Interviewer: The target is an HTH cro/C1-type domain-containing protein: MRTRIKEFRARHDLTQVDLTRMVNVRRETIVFLEKGEYNPPLKLAAKISYQFHEPIEVVFLFDSDELH

The starting nanobody, numbered sequentially like the target, is: QVQLVESGGGLVQAGGSLRLSCAASGNIYKIKRMGWYRQTPGSQRELVATIRYREGKFAGNTNYVDSVKGRFTISGDNAKNTVYLQMSSLKPEDTAVYYCNLLAELSESREYGSYWGQGTQVTVSS

Predicted structure:
């Protein structure tokens, strides 16, 4: 899974620390999410997308081969 | 509770100027950042400008979206917990509802809250 978290975070002038504090997770969680190395629970994906005012599917992207 | 009160919106001719104000009040533990966003119907709310709090005052970094650089200036008044958006050389494309945003620590837990004003309409006519 790929994410646009780093892009949207920069667009909203938010640091990784800001985002971790806003969604109340460890910084490592955001780091792994931005690297695409962690699949978040649906609620966490929704909370992050909410901060960016974007639908979840705009922020969190699946490759077509991940869905088969 | 935390309240943000925006003012200064209205109707203005293209090329004109407006100054928006946002006063923050209530039980605020530590301000981290304040800023302005804008939204048009059918679009997502977009960042316009931010200013960071440093050592108890608006002396931190500012950031602007490219489309307003050189035309808009964000500033703050520490005594009033108020931020301003000075908008100059206004264009019809700047027409939107402008929202104030506050990012603050909620407590010693260092969890952040994000707070929004009700919005103020800015309309730029040609």
């Amino acid at each position: 899974m790929r994410t646009r978290i780093k892009e949207f975070r920069a667009r909203h002038d938010l640091t990784q620390v800001d985002l971790t504090r806003m969604v109340n997770v460890r910084r490592e969680t955001i780091v792994f999410l931005e690297k695409g190395e962690y699949n978040p629970p649906l609620k966490l994906a929704a909370k992050i997308s909410y901060q960016f005012h974007e639908p979840i599917e705009v922020v969190f992207l699946f490759d077509s081969d991940e869905l088969h | 509770q935390v309240q943000l009160v925006e003012s200064g919106g209205g109707l203005v001719q293209a090329g004109g100027s407006l100054r928006l104000s946002c006063a923050a009040s209530g039980n605020i533990y530590k301000i981290k950042r304040m800023g302005w966003y804008r939204q048009t119907p059918g679009s997502q709310r977009e960042l316009v400008a931010t200013i960071r709090y440093r050592e108890g005052k608006f002396a931190g970094n500012t950031n602007y979206v490219d489309s307003v650089k050189g035309r808009f200036t964000i500033s703050g008044d520490n005594a009033k917990n108020t931020v301003y958006l000075q908008m100059s050389s206004l264009k019809p494309e700047d027409t939107a509802v402008y929202y104030c945003n506050l990012l603050a620590e909620l407590s010693e837990s260092r969890e952040y809250g994000s707070y929004w004003g009700q919005g103020t309409q800015v309309t730029v006519s040609s």

Designer: The structures are computed rather than measured, as is every verdict on whether a mutation strengthens, weakens or maintains binding.

Interviewer: What about changing the binder's threonine 50 to serine in CDR2 and glutamate 111 to arginine in CDR3? Thr50 hydrogen-bonds to the target's Asp13, and Glu111 rests against its Asn24.

Designer: Predicted affinity rises, making this mutant the current lead. Ser50 keeps the hydrogen bond and Arg111 still meets Asn24. Binder Leu47 gains contact with Asp13, while Arg52 loses its salt bridge there. These contacts don't clearly explain the gain.

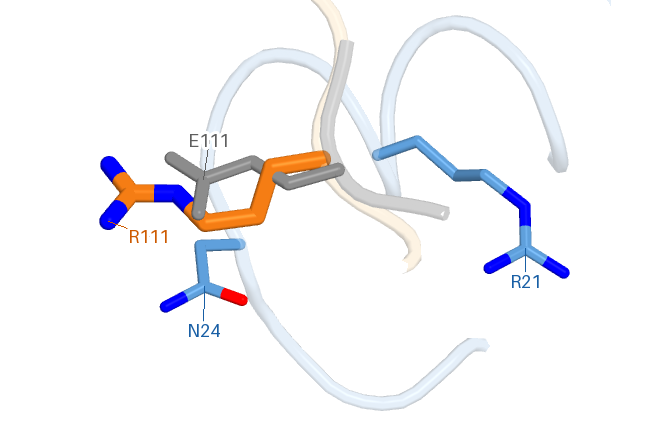
Glutamate 111 to arginine near target Arg21 and Asn24, with the old side chain gray, the new orange and target residues blue. Throughout, dashed lines are the polar contacts of just the one model drawn; the text counts only contacts that most of the models share.

Interviewer: Next come lysine 32 to serine in CDR1, with leucine 103 to isoleucine, tyrosine 112 to arginine and serine 114 to tryptophan in CDR3. Lys32 has no steady partner. Leu103 touches target Asp18 and Met22, Tyr112 lies against both and Arg21, and Ser114 grazes Met22 and Gln51.

Designer: This is expected to be a stronger binder, and becomes the current lead. Ser32 hydrogen-bonds to Asp18, and Arg112 adds a salt bridge there, preserving the backbone bond to Arg21. Ile103 sits against target Leu14 and Met22. Trp114 covers both, plus His12, and hydrogen-bonds to Gln51. Charge pairing and nonpolar burial probably contribute, though no mutation can be credited alone.

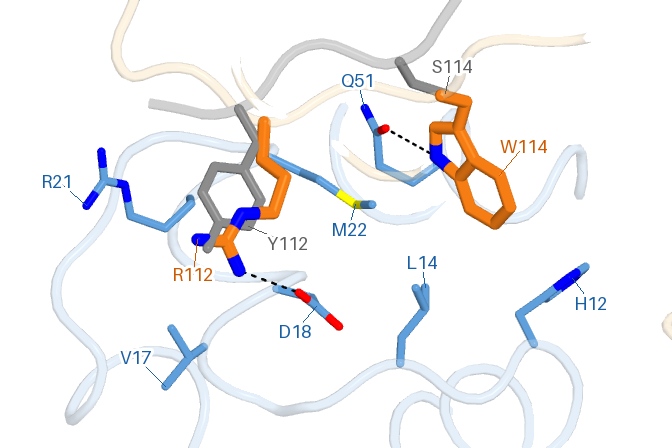
Tyrosine 112 to arginine and serine 114 to tryptophan, with target His12, Leu14, Asp18, Arg21, Met22 and Gln51.

Interviewer: And arginine 52 to asparagine in CDR2, with arginine 111 to lysine? Arg52 bonds to the target's Asp13 backbone and pairs with Asp18; Arg111 now only brushes the stretch from Arg21 to Asn24.

Designer: Predicted affinity falls sharply, and no reliable complex emerges. Asparagine lacks arginine's reach and charge, so position 52 is the likelier cause.

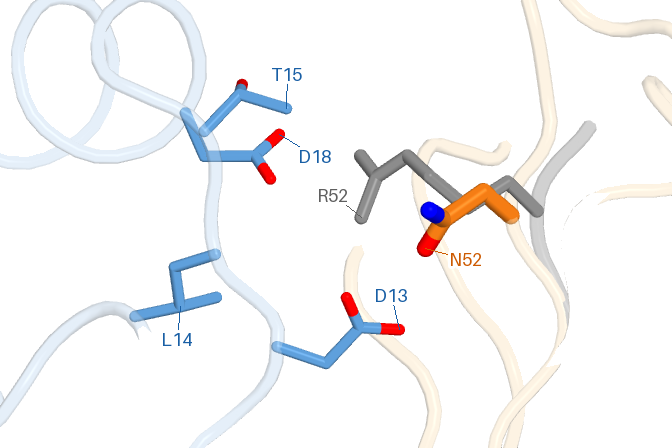
Arginine 52 to asparagine, overlaid on the lead's pose near target Asp13 and Asp18.

Interviewer: Suppose we change arginine 112 to glutamine and tryptophan 114 to histidine, altering the salt bridge to target Asp18 and the ring over Leu14 and Met22?

Designer: That is expected to hurt badly. Gln112 still hydrogen-bonds to Asp18, but without a charge, and His114 reaches only Met22. The binder's Ser32 also loses Asp18. Weaker charge pairing and less burial are plausible reasons.

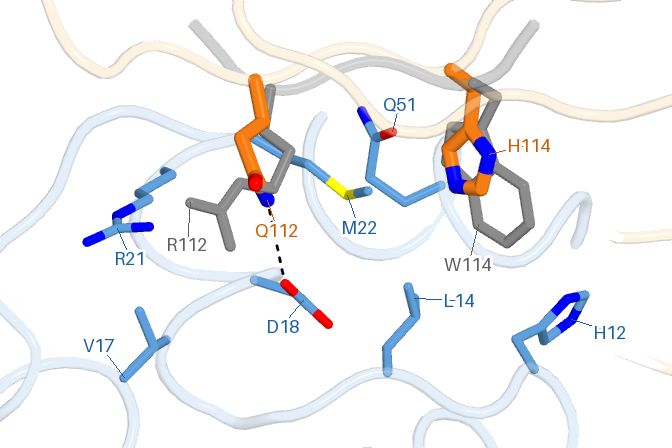
Arginine 112 to glutamine and tryptophan 114 to histidine, with target Leu14, Asp18, Arg21 and Met22.

Interviewer: How about serine 32 to glycine and tryptophan 114 to serine? Ser32 bonds to target Asp18, while Trp114 spans His12, Leu14, Met22 and Gln51.

Designer: A much weaker binder is expected. Gly32 has no lasting contact, and Ser114 scarcely reaches Met22 and Gln51. Such small residues probably leave this surface poorly covered.

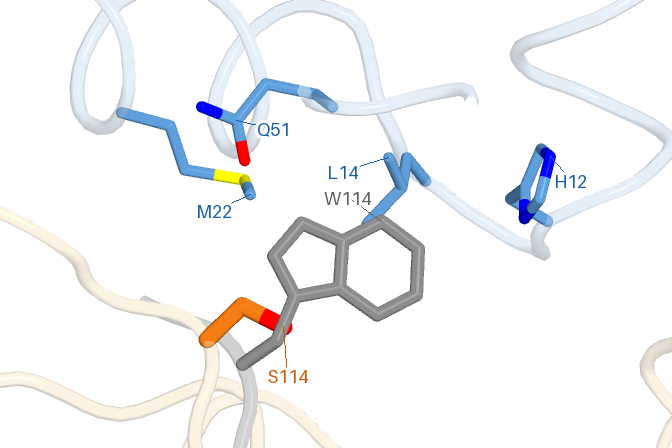
Tryptophan 114 to serine, with target His12, Leu14, Met22 and Gln51.

Interviewer: Consider arginine 33 to tryptophan in CDR1, serine 50 to glutamine, isoleucine 103 to methionine and arginine 110 to tyrosine in CDR3. In order, the old residues contact the target's His12 backbone, Asp13, the Leu14–Met22 patch and Arg21.

Designer: Predicted affinity drops steeply, with no trustworthy binding position. Bulkier side chains at 33 and 50 might crowd the edge around His12 and Asp13, but the cause is unresolved.

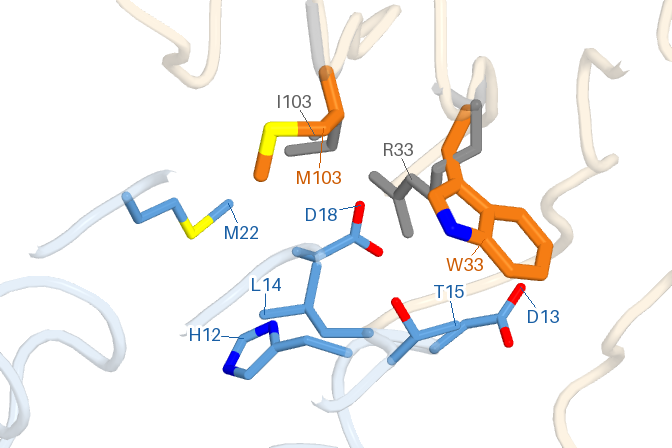
Isoleucine 103 to methionine and arginine 33 to tryptophan, overlaid on the lead's pose near target His12, Asp13, Leu14 and Met22.

Interviewer: What of serine 50 to glycine, arginine 52 to leucine, arginine 110 to lysine and arginine 111 to aspartate? The first two hold target Asp13, with Arg52 also reaching Asp18; the others lie by Arg21.

Designer: The combination is expected to hurt greatly. The nanobody docks differently, with Leu52 against target His12 and Phe52, and the other new residues make no stable contacts. Losing the polar grip on the aspartates may explain the move.

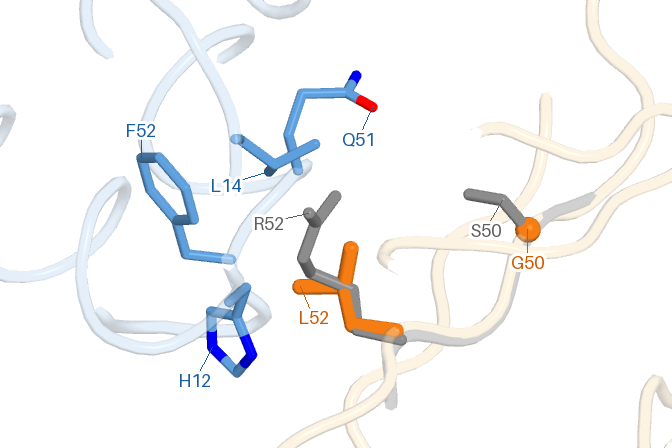
Arginine 52 to leucine and serine 50 to glycine, with the old binder overlaid on the new pose near target His12 and Phe52.

Interviewer: Then isoleucine 103 to asparagine and arginine 112 to isoleucine? Ile103 rests on target Leu14 and Met22, and Arg112 pairs with Asp18.

Designer: Expect a far weaker binder, with no dependable arrangement. Both mutations seem mismatched: a polar amide would face nonpolar side chains, and a hydrocarbon would face an acid.

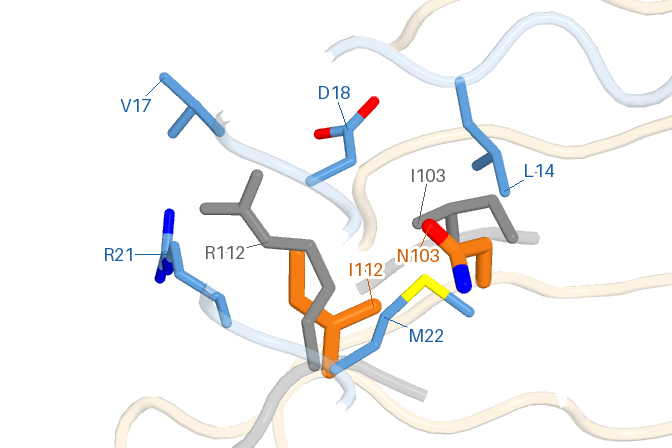
Arginine 112 to isoleucine and isoleucine 103 to asparagine, with target Leu14, Asp18 and Met22.

Interviewer: Take arginine 111 to threonine and arginine 112 to proline. Arg111 skims the target, while Arg112 engages its Asp18, Arg21 and Met22.

Designer: Predicted affinity falls. Thr111 remains peripheral. Pro112 still touches Arg21 and Met22, but the salt bridge and backbone bond disappear, as does Ser32's bond to Asp18. Proline has neither a charge nor a backbone NH, which may account for this.

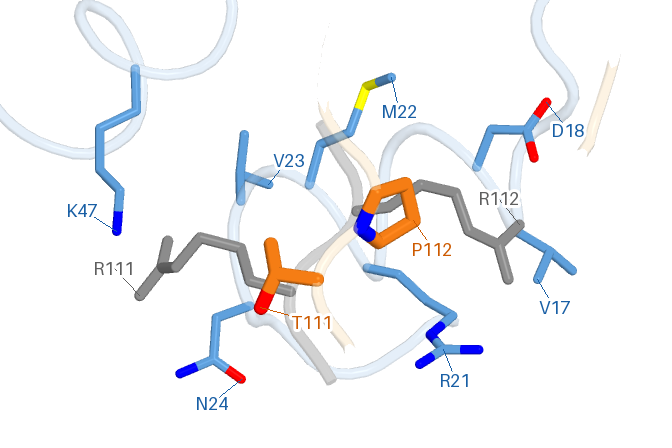
Arginine 112 to proline and arginine 111 to threonine, with target Asp18, Arg21, Met22 and Asn24.

Interviewer: Another mutant has serine 32 to alanine, arginine 33 to glutamate, serine 50 to arginine and arginine 112 to lysine. Ser32 and Arg112 share target Asp18, Arg33 bonds to His12, and Ser50 to Asp13.

Designer: These are expected to hurt severely, and the complex cannot be placed with confidence. Glu33 would bring negative charge near Asp13, and Arg50 may not fit. Lysine at 112 can't be judged separately.

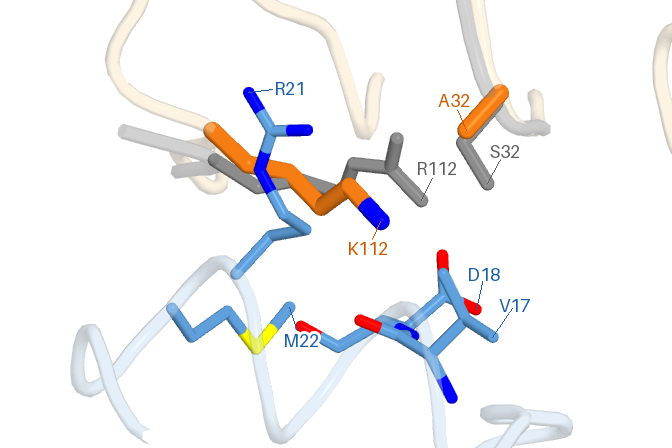
Arginine 112 to lysine and serine 32 to alanine, overlaid on the lead's pose near target Asp18, Arg21 and Met22.

Interviewer: And isoleucine 103 to leucine with arginine 112 to histidine? Both old residues touch target Met22, with Ile103 also on Leu14 and Arg112 bridging to Asp18.

Designer: The mutant is expected to be a weaker binder. Leu103 trades Leu14 for Asp18. His112 keeps the same neighbors but loses the salt bridge and backbone bond, and Ser32 again releases Asp18. Covering the surface apparently cannot replace those polar bonds.

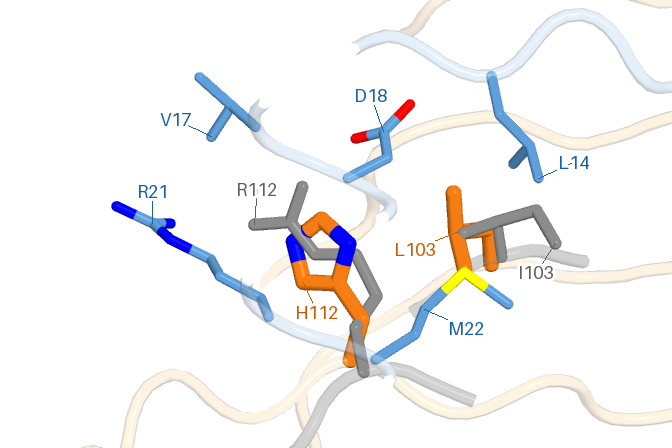
Arginine 112 to histidine and isoleucine 103 to leucine, with target Leu14, Asp18, Arg21 and Met22.

Interviewer: What happens with arginine 33 to valine, glutamate 105 to glutamine, arginine 110 to tyrosine and arginine 112 to proline? Arg33 holds the target's His12 backbone. The rest, all in CDR3, contact Arg21, Glu105 through a salt bridge.

Designer: There is a large fall in predicted affinity. Val33 and Tyr110 find no steady partners, Gln105 only hydrogen-bonds to Arg21, and Pro112 touches Arg21 alone. The salt bridges from 105 and 112 both vanish, which probably contributes.

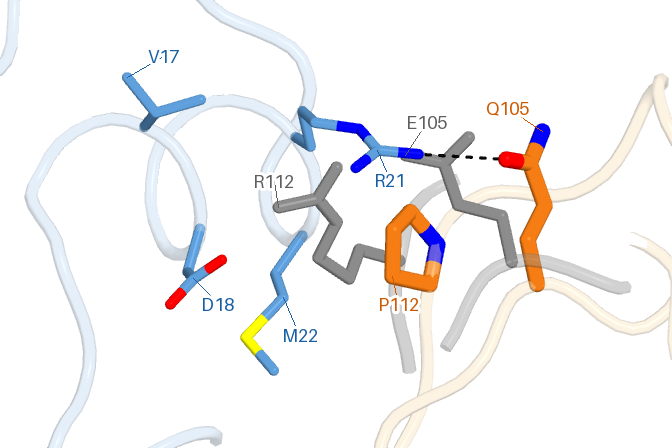
Arginine 112 to proline and glutamate 105 to glutamine, with target Asp18, Arg21 and Met22.

Interviewer: How do arginine 33 to lysine and arginine 52 to threonine fare? These arginines bond to the target backbone at His12 and Asp13, and Arg52 also to Asp18's side chain.

Designer: They are expected to hurt substantially, leaving no credible docking. Lysine keeps the charge, but neither replacement has arginine's broad hydrogen-bonding tip, which may suit this exposed backbone.

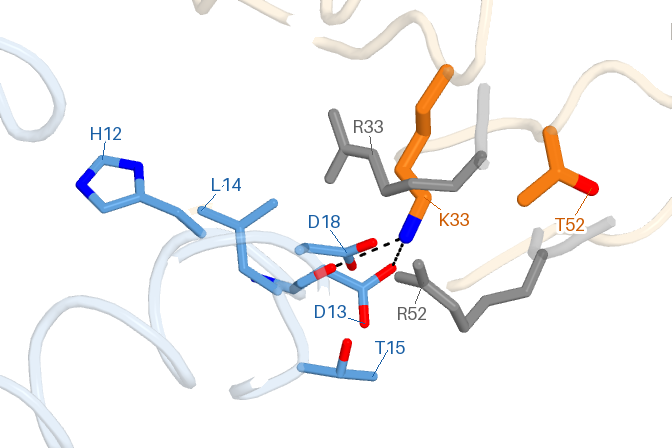
Arginine 33 to lysine and arginine 52 to threonine, with target His12, Asp13 and Asp18.

Interviewer: What about arginine 52 to glutamine and tryptophan 114 to serine? Arg52 links target Asp13 and Asp18, and Trp114 lies over Leu14 and Met22.

Designer: Predicted affinity plunges, and the binding position becomes uncertain. An earlier mutant carrying Ser114 still docks, so losing Arg52 probably adds damage.

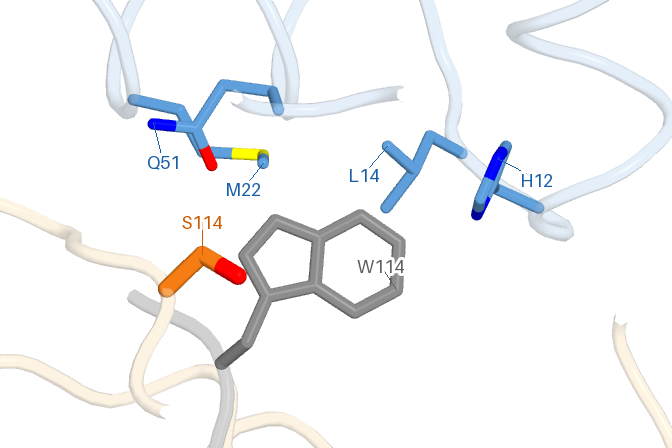
Tryptophan 114 to serine beside target His12, Leu14, Met22 and Gln51.

Interviewer: Now arginine 33 to glycine, arginine 110 to lysine, arginine 111 to glycine and arginine 112 to serine? Arg33 bonds to target His12, while the others run alongside Arg21, with Arg112 reaching Asp18.

Designer: This is expected to be a much weaker binder, without a convincing complex. Short residues at 33 and 112 probably miss their partners, and glycines may loosen the loops.

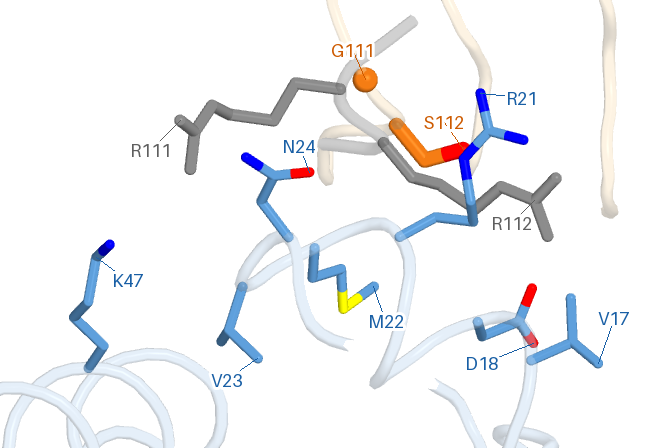
Arginine 112 to serine and arginine 111 to glycine, overlaid on the lead's pose near target Asp18, Arg21 and Met22.

Interviewer: And glycine 56 to lysine in CDR2, with arginine 111 to asparagine? Gly56 has no steady contact, and Arg111 only brushes target Arg21 through Asn24.

Designer: The pair is expected to help, and this mutant becomes the current lead. Asn111 hydrogen-bonds to the target's Met22 backbone, although binder Arg110 loses its bond to Arg21. The short amide plausibly fits better here. Lys56 makes no lasting contact, but an indirect contribution remains possible.

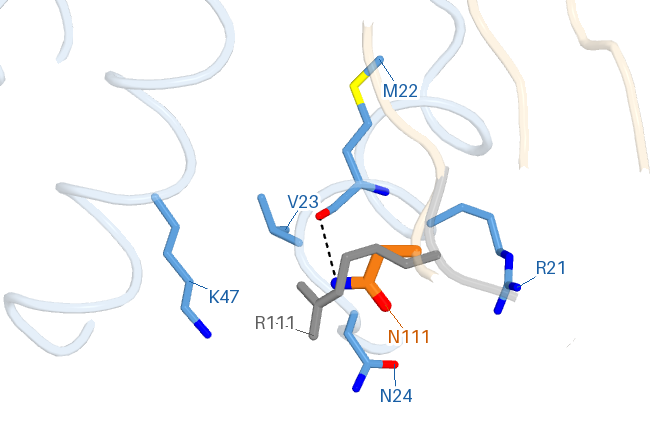
Arginine 111 to asparagine, with target Arg21, Met22, Val23 and Asn24.

Interviewer: What follows from arginine 52 to glycine and asparagine 111 to tyrosine? Arg52 holds target Asp13 and Asp18, and Asn111 the Met22 backbone.

Designer: Predicted affinity falls heavily, with no reliable placement. Glycine cannot supply Arg52's side-chain bonds, and tyrosine may be too large to imitate Asn111.

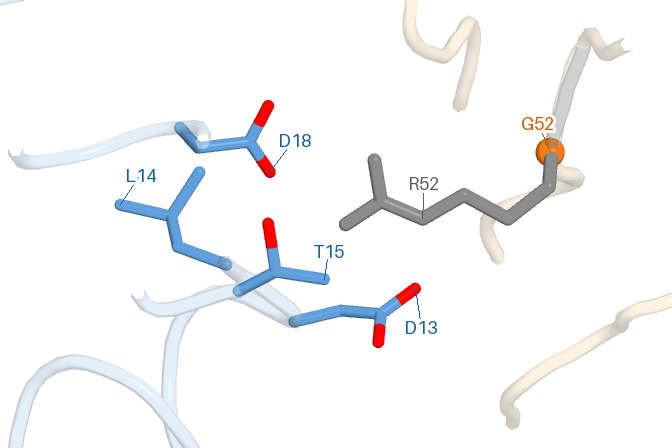
Arginine 52 to glycine, overlaid on the lead's pose near target Asp13 and Asp18.

Interviewer: Which design comes out best overall?

Designer: The current lead, carrying Ser32, Ser50, Lys56, Ile103, Asn111, Arg112 and Trp114. It is expected to be a much stronger binder than the start, with a confidently modelled interface. Its sequence is: QVQLVESGGGLVQAGGSLRLSCAASGNIYKISRMGWYRQTPGSQRELVASIRYREKKFAGNTNYVDSVKGRFTISGDNAKNTVYLQMSSLKPEDTAVYYCNLIAELSESRNRGWYWGQGTQVTVSS

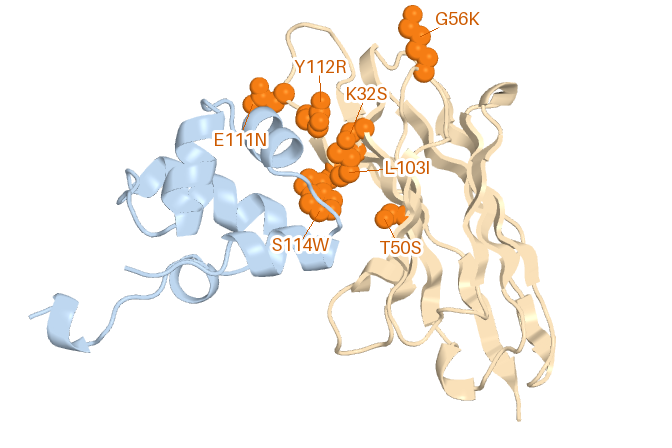
The final complex, with the target pale blue, the binder pale orange and side chains that differ from the start as orange spheres.

Interviewer: So what does this target want from a binder?

Designer: The predictions favor arginines at binder positions 33 and 52 for the target's His12–Asp13 backbone, and a small hydroxyl at 50 for Asp13. Target Asp18 suits Arg52, Arg112 and Ser32 together, while Arg21 pairs with Glu105. The target's Leu14–Met22 patch favors branched, nonpolar Ile103 and the broad ring of Trp114, and Asn111 suits the Met22 backbone. The predictions argue against replacing arginine at 33, 52 or 112, shrinking 114 or making 103 polar. Because every mutant combines mutations, each of these preferences remains an inference.